The target is tRNA 2-thiouridine synthesizing protein D from Desulfovibrionaceae.

Target sequence: MATITINMLSGAVENENADFMVRFSEAALAAGHAVNIFLYGNGCNMANKEVPWTGEKGITEALGAHMDASRMADRIAALAARGASIHTCHTTEYGRGTEGCDYLDGVARGNVGVSLMKFWMTSDVAFTLG

Starting antibody Fv, numbered sequentially along each chain: VH: QVQLQESGPGLVKPSETLSLTCTVSGFSLSNTLLHWVRQAPGKGLEWLGVILLGEFTQYNTPFTSRLTISVDTSKNQFSLKLSSVTAADTAVYYCARLRRRTFDHWGQGTLVTVSS VL: EIVLTQSPDFQSVTPKEKVTITCRASQSVGNILHWYQQKPDQSPKLLIKHASESVSGIPSRFSGSGSGTDFTLTINSLEAEDAATYYCQQGEELPLTFGQGTKLEIK

This is the structural model for those sequences.
Amino acid sequence: MATITINMLSGAVENENADFMVRFSEAALAAGHAVNIFLYGNGCNMANKEVPWTGEKGITEALGAHMDASRMADRIAALAARGASIHTCHTTEYGRGTEGCDYLDGVARGNVGVSLMKFWMTSDVAFTLG
Amino acid sequence: QVQLQESGPGLVKPSETLSLTCTVSGFSLSNTLLHWVRQAPGKGLEWLGVILLGEFTQYNTPFTSRLTISVDTSKNQFSLKLSSVTAADTAVYYCARLRRRTFDHWGQGTLVTVSS
Amino acid sequence: EIVLTQSPDFQSVTPKEKVTITCRASQSVGNILHWYQQKPDQSPKLLIKHASESVSGIPSRFSGSGSGTDFTLTINSLEAEDAATYYCQQGEELPLTFGQGTKLEIK
Repeated sequence: MATITINMLSGAVENENADFMVRFSEAALAAGHAVNIFLYGNGCNMANKEVPWTGEKGITEALGAHMDASRMADRIAALAARGASIHTCHTTEYGRGTEGCDYLDGVARGNVGVSLMKFWMTSDVAFTLG
Repeated sequence: QVQLQESGPGLVKPSETLSLTCTVSGFSLSNTLLHWVRQAPGKGLEWLGVILLGEFTQYNTPFTSRLTISVDTSKNQFSLKLSSVTAADTAVYYCARLRRRTFDHWGQGTLVTVSS
Repeated sequence: EIVLTQSPDFQSVTPKEKVTITCRASQSVGNILHWYQQKPDQSPKLLIKHASESVSGIPSRFSGSGSGTDFTLTINSLEAEDAATYYCQQGEELPLTFGQGTKLEIK
């Protein structure tokens, strides 16, 4: 058993990294590893319930088929339900005007000093996806 | 072969800035928590601060106005600067790597004496 | 900040005796309490991690116990090379803190 930390800087549709984060975390949890995730920068909005993924049907279908971006909040919630420790950066939420938004249950509101530092301190493997 | 090695002047005058460098090898500087710890002669260990990702720092409360920790990834080095030193800052200074909440590797330490 | 208080500050001991050093935390640190040995002019050396976990390369005579606020380092049969200063350290929260140290000398 290892402890793995992911510092996640990108959003659901910014690139393929959010999809990779979820697939990697699913595999790590299935293998009996502990997974910590810090949603930072653009990544903090992936846990924001008030971000709509509705739009043009063709674009939504293509993004879903490629990287399942339209269900990213559900996929993150499923990781938390499986025991992943998932925190967002409260300071980033404030700076983006999203602090007052409704965020996923099972995702803690944190910051670099409390969350990312602690996650990194306890990890065997830690890396950033951006 | 994780290695950490402190270097810098062994003597600093009061009110000036203490400046030390830790050179690392055998691990990625950008992916590791790097700490400074000091020990005054005949005294215990005192944690000074930490840097993560070359950018994010946390300092022990007594040092927040005087301490700067920084990283130069191109040289595999991280640095400590402590301003406005007094004789109370005379100590052996260690750089150390923290993993799984323990200091698993320490430098050899370097004595810095603050004296006129 | 979490204060760690060790006892005793100093102990003079005979080889082959059992030695017990305690560390008390001002608030719970769970099991995130580590023990280090430091010999003169050397860097600290990790002996016990997470209250009771062994460390590779450390003699089996060293053991740790406790959780929450009360912790113990035990040396079951002291050897002359164990003369050193011993520190506990909490890793539960920043700032990281150390106990004041316990110096062991050989009679």

All structures and outcomes here are computed predictions, not measurements.

Heavy-chain T57 only grazes target M117. Is the T57L variant a predicted improvement over the starting design, our first baseline?

Result: No, it's a large step backward. The variant cannot be placed on the target with confidence, so no contacts explain the loss.

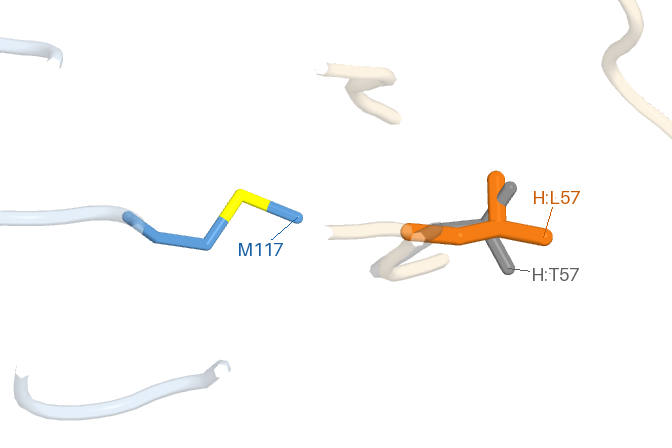
Heavy-chain T57L laid onto the baseline pose, with the old side chain gray, the new one orange and target M117 blue. Dashes in these pictures mark polar contacts in a single prediction; a bond that most other predictions lack is treated as absent in the text.

Heavy-chain L52, in CDR-H2, rests against L116, M117 and W120 on a target helix. Is L52I expected to increase affinity?

Result: No; a large decrease is expected. No reliable pose emerges, but isoleucine branches closer to the backbone than leucine and may fit this hydrophobic patch poorly.

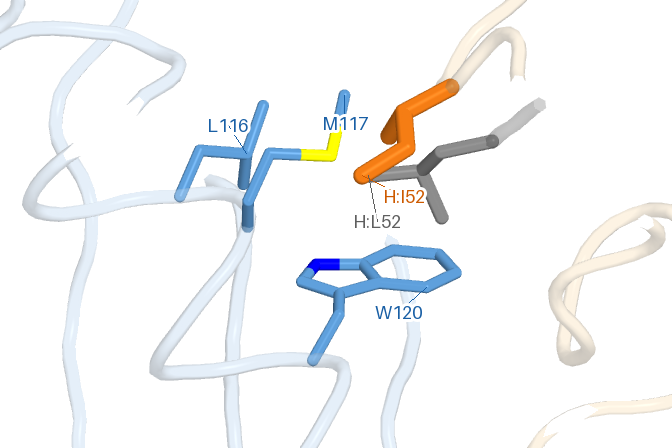
Heavy-chain L52I with target L116, M117 and W120.

Heavy-chain E55 has no lasting target contact, and light-chain G91 just brushes target M121. Is predicted binding preserved with heavy-chain E55I and light-chain G91S?

Result: Preserved and improved, so this becomes the baseline. Neither new residue adds a contact, though heavy-chain R101 trades packing against target T122 for a hydrogen bond to it. The benefit may be indirect, and neither replacement can be credited alone.

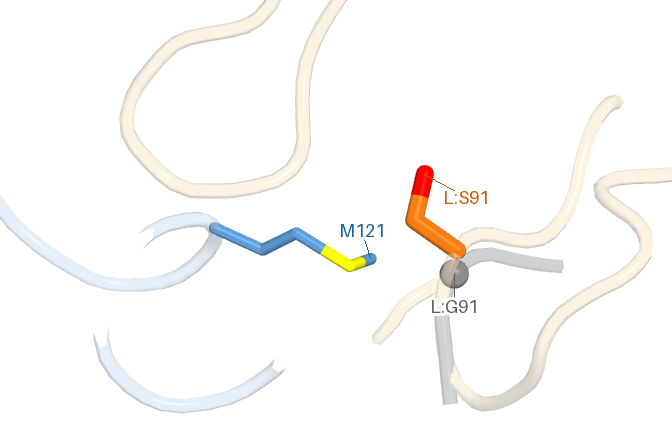
Light-chain G91S with target M121.

In this baseline, light-chain E92 and L96 make only glancing contact with target K118 and M121, respectively. Does the E92Y/L96Y variant have improved predicted binding?

Result: No, it has declined sharply. With no dependable pose, the cause is uncertain; two bulky rings may crowd CDR-L3.

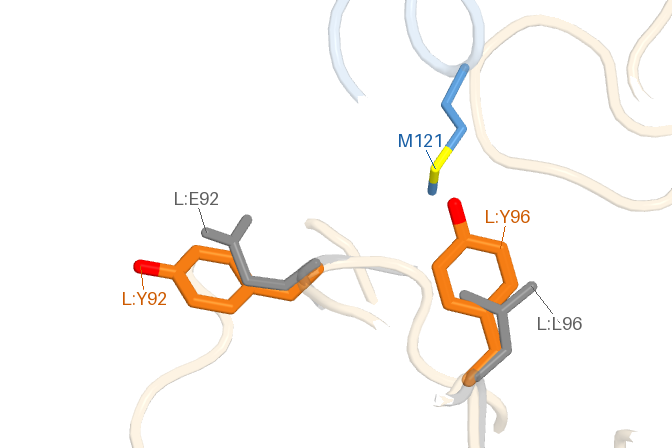
Light-chain E92Y/L96Y laid onto the baseline pose, with target M121.

Heavy-chain F56 lies against target Y40 and V112. Does F56Y reduce predicted binding?

Result: No, it increases it, and Y56 joins the baseline. The ring keeps both contacts and gains a hydrogen bond to target Y40, while heavy-chain R100 adds a backbone hydrogen bond with target S123. Tyrosine probably helps by supplying a polar group without giving up aromatic packing.

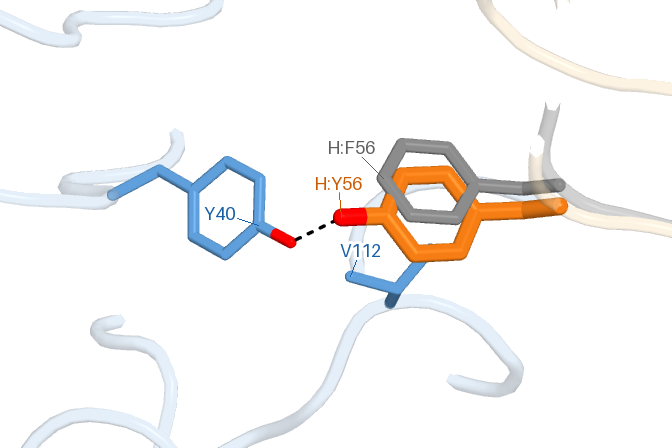
Heavy-chain F56Y with target Y40 and V112.

Heavy-chain T32 grazes target W120, and heavy-chain L53 packs against it. Heavy-chain R101 contacts and hydrogen-bonds to target M121 and T122, while light-chain E92 skims target K118. Is binding predicted to be tighter or looser after heavy-chain T32S/L53G/R101N with light-chain E92D?

Result: Tighter, and all four are carried forward. Light-chain D92 forms a salt bridge with target K118, and heavy-chain N101 keeps the backbone bond to target M121 while resting on T122. Heavy-chain S32 and G53 make no steady contact, but neighboring I55 now reaches target W120. Heavy-chain Y56 leaves target Y40 for G113 and M117. Charge pairing and a resettled CDR-H2 may both contribute, though their effects cannot be separated.

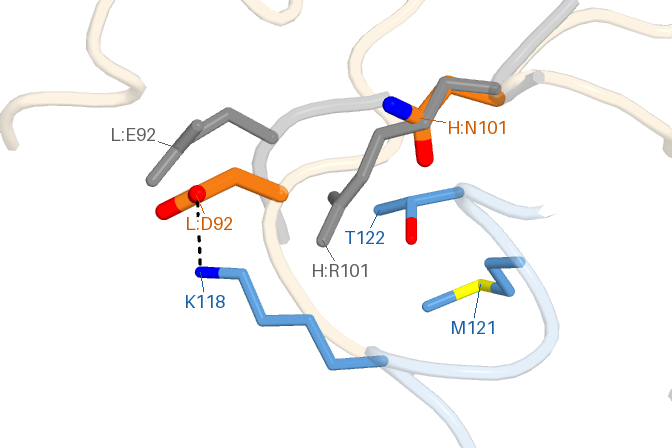
Heavy-chain R101N and light-chain E92D with target K118, M121 and T122.

On the heavy chain, V50 meets target M117, I55 meets target W120, Y56 covers target V112, G113 and M117, and R100 pairs with target D124. Is V50T/I55E/Y56H/R100K a predicted improvement over the baseline?

Result: No, it's a step backward. Heavy-chain T50 keeps its contact and K100 keeps the salt bridge, but E55 lets go of target W120, and H56 exchanges target G113 and M117 for Y40. More polar side chains may cover the hydrophobic helix face less well.

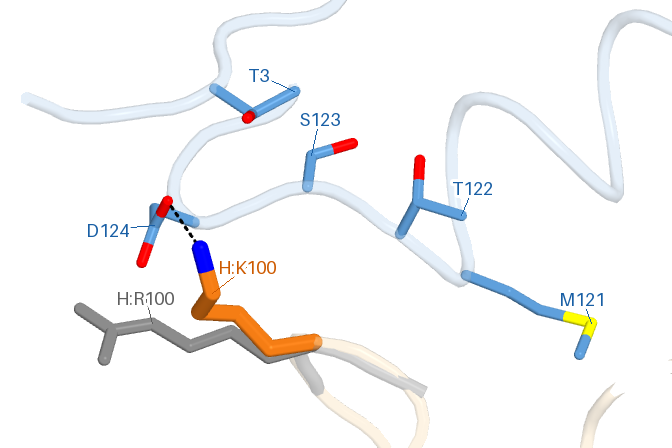
Heavy-chain R100K with target T3, M121, T122, S123 and D124.

Heavy-chain N101, in CDR-H3, shares a backbone hydrogen bond with target M121 and leans on T122. Is N101L expected to increase affinity?

Result: No; a decrease is expected. Leucine keeps both contacts and adds packing against target M121, yet heavy-chain I55 and R99 and light-chain L94 each lose packing elsewhere. The local gain seems to cost fit across the site.

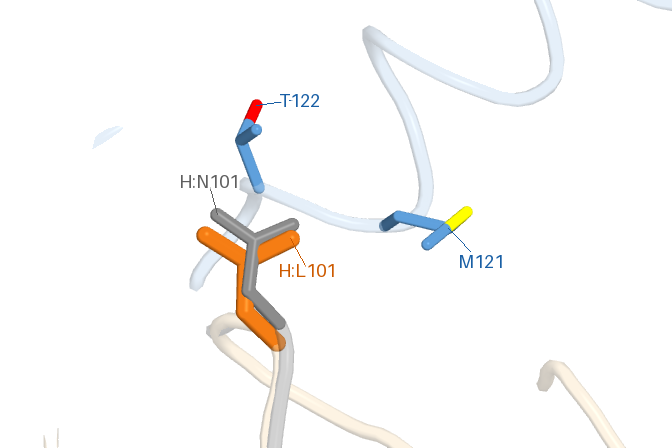
Heavy-chain N101L with target M121 and T122.

Heavy-chain I55 sits against target W120, while heavy-chain R100 bonds to the backbone of target M121 and forms a salt bridge with D124. Is predicted binding preserved in I55L/R100H?

Result: No, it's greatly reduced. Heavy-chain L55 merely brushes target N7 and T128, and heavy-chain H100 offers target D124 a hydrogen bond in place of the salt bridge. Mostly uncharged, histidine is probably a poorer partner for aspartate, though either replacement could be responsible.

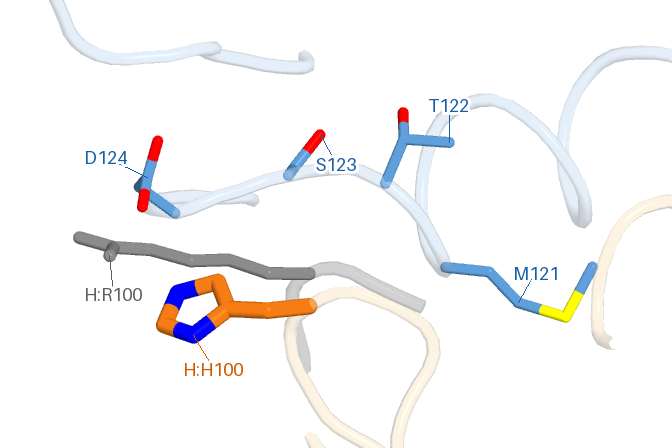
Heavy-chain R100H with target M121, T122, S123 and D124.

Heavy-chain R99 lies against target D124 and hydrogen-bonds to its backbone. Compared with the baseline, does R99Y have improved predicted binding?

Result: No, it's on a par, and the baseline keeps arginine. Tyrosine makes the same contacts, suggesting that this position does not need a positive charge.

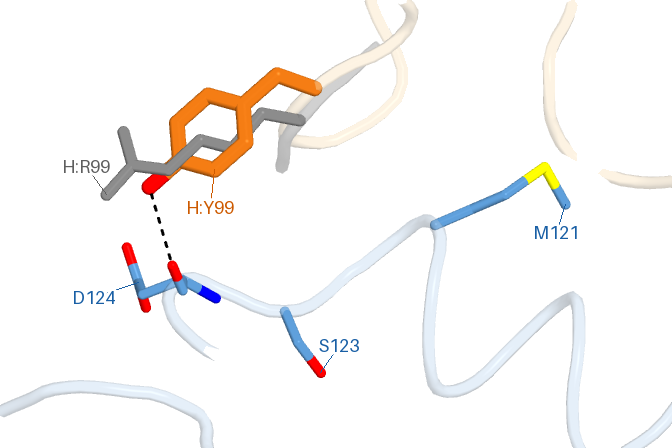
Heavy-chain R99Y with target M121, S123 and D124.

Heavy-chain L52 now contacts target M117 and W120 from within an altered CDR-H2. Does L52I reduce predicted binding in this setting?

Result: Yes, it reduces it greatly. Isoleucine touches the same residues, but heavy-chain I55 loses target W120, and heavy-chain Y56 shifts from target G113 and M117 toward Y40. Two losses on different baselines suggest that shape matters here beyond hydrophobicity.

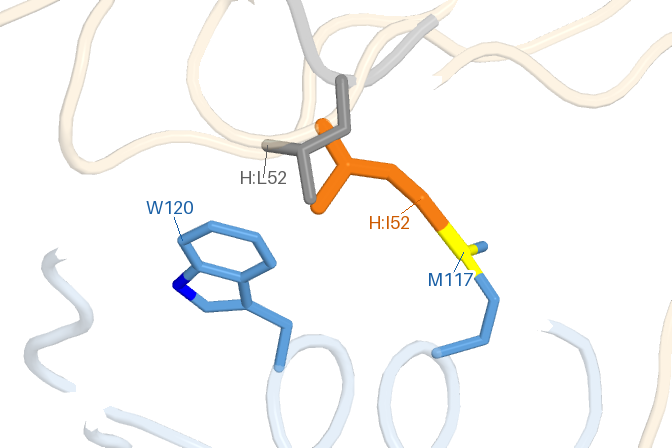
Heavy-chain L52I with target M117 and W120.

Heavy-chain N31 makes a backbone hydrogen bond to target W120, and light-chain D92 pairs with target K118. Should we expect tighter or looser binding after heavy-chain N31S with light-chain D92I?

Result: Looser, in the prediction. Serine keeps the backbone bond, but isoleucine hardly reaches target K118, and heavy-chain I55 slips off target W120. The missing salt bridge is a plausible cause, although this variant does not isolate it.

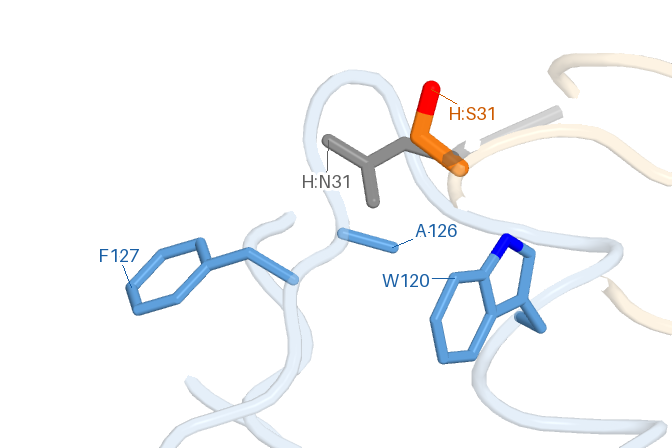
Heavy-chain N31S with target W120, A126 and F127.

Heavy-chain L98 packs against target M121, and heavy-chain R100 holds both that residue's backbone and target D124. Is L98E/R100P a predicted improvement over the baseline?

Result: No, it's a big step backward. The binder adopts a different pose, with heavy-chain E98 forming a salt bridge to target K118 and heavy-chain P100 against target F119. Proline has neither a backbone NH nor a charge, and glutamate replaces a hydrophobic contact, so both could undermine the earlier arrangement.

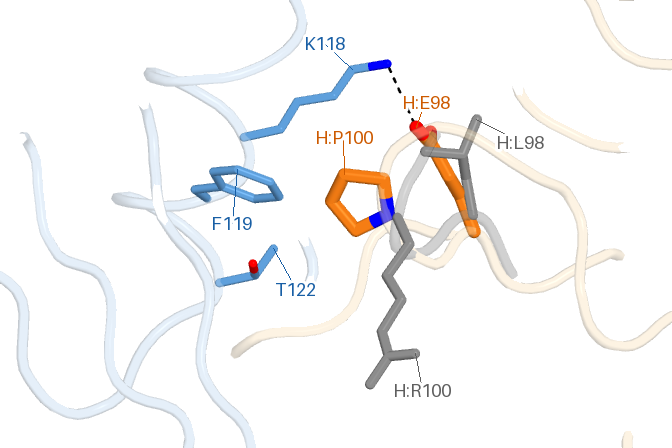
Heavy-chain L98E/R100P, with the baseline binder laid onto the variant's pose beside target K118, F119 and T122.

Heavy-chain I55 touches target W120, and heavy-chain R99 bonds to the backbone of target D124. Is I55Y/R99T expected to increase affinity?

Result: No; a decrease is expected. The tyrosine settles on target T128 instead, while the threonine touches target D124 without the hydrogen bond. The ring may be too large for the old spot, or threonine too short to make the bond.

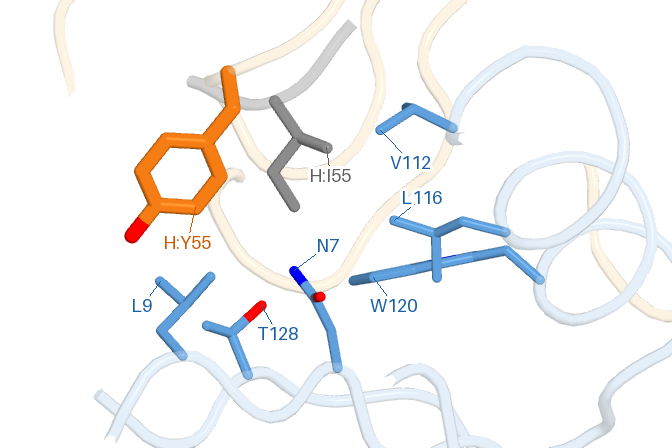
Heavy-chain I55Y with target N7, L9, V112, L116, W120 and T128.

Heavy-chain L52 nestles against target M117 and W120. Is predicted binding preserved in the L52Y variant?

Result: No, it's much reduced. Tyrosine keeps those contacts, reaches target L116 and hydrogen-bonds to the backbone of target V112. However, heavy-chain V50, I55 and Y56 lose target M117, W120 and G113, respectively. The larger ring probably displaces its neighbors, at a cost the new contacts do not repay.

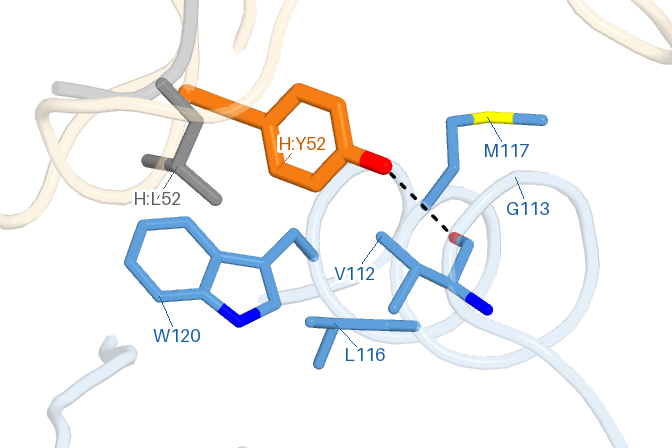
Heavy-chain L52Y with target V112, G113, L116, M117 and W120.

Heavy-chain L33, in CDR-H1, spans target M117, W120 and M121. Compared with the baseline, does L33I have improved predicted binding?

Result: No, it has declined steeply. Both isoleucine and heavy-chain V50 lose target M117, while heavy-chain N31 and I55 lose their hold on target W120. Branching near the backbone may again disturb a closely fitted cluster.

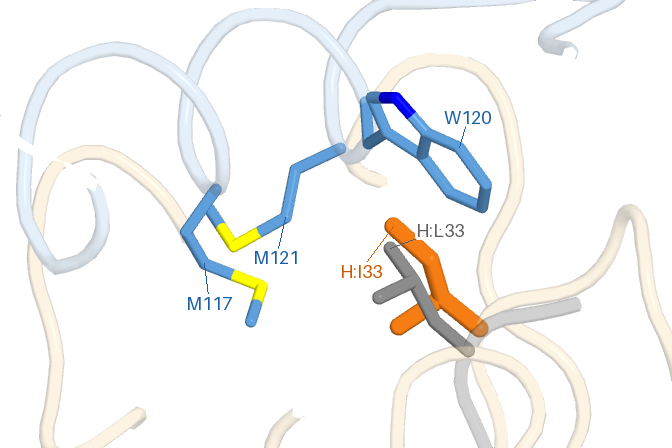
Heavy-chain L33I with target M117, W120 and M121.

The best design overall carries heavy-chain T32S/L53G/E55I/F56Y/R101N and light-chain G91S/E92D. It is predicted to bind far better than the starting design, with moderate confidence in its modelled interface.

Final sequence: VH: QVQLQESGPGLVKPSETLSLTCTVSGFSLSNSLLHWVRQAPGKGLEWLGVILGGIYTQYNTPFTSRLTISVDTSKNQFSLKLSSVTAADTAVYYCARLRRNTFDHWGQGTLVTVSS VL: EIVLTQSPDFQSVTPKEKVTITCRASQSVGNILHWYQQKPDQSPKLLIKHASESVSGIPSRFSGSGSGTDFTLTINSLEAEDAATYYCQQSDELPLTFGQGTKLEIK

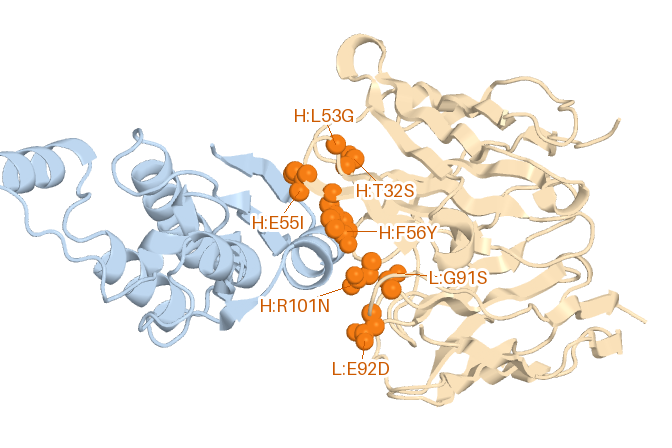
The final complex, with the target pale blue, the binder pale orange and side chains that differ from the start as orange spheres.

The predictions favor a close hydrophobic fit around target M117, W120 and M121. Heavy-chain L33 and L52 are best left as leucine, supported by nonpolar heavy-chain V50, I55 and L98 and light-chain L94, with tyrosine at heavy-chain 56 extending the cover to target V112 and G113.

Around that patch, they favor a positive side chain at heavy-chain 100 for target D124 and aspartate at light-chain 92 for target K118, though neither position is varied alone. Heavy-chain N31, R100 and N101 supply backbone hydrogen bonds, and asparagine fares better than leucine at 101. Heavy-chain 99 accepts arginine or tyrosine, both able to reach the backbone of target D124.

They disfavor isoleucine at heavy-chain 33 or 52, tyrosine at heavy-chain 52, leucine at heavy-chain 57 and paired tyrosines at light-chain 92 and 96. Variants that make the hydrophobic patch more polar or give up either salt bridge also fare poorly, as do several that add a contact while disturbing the packing around it.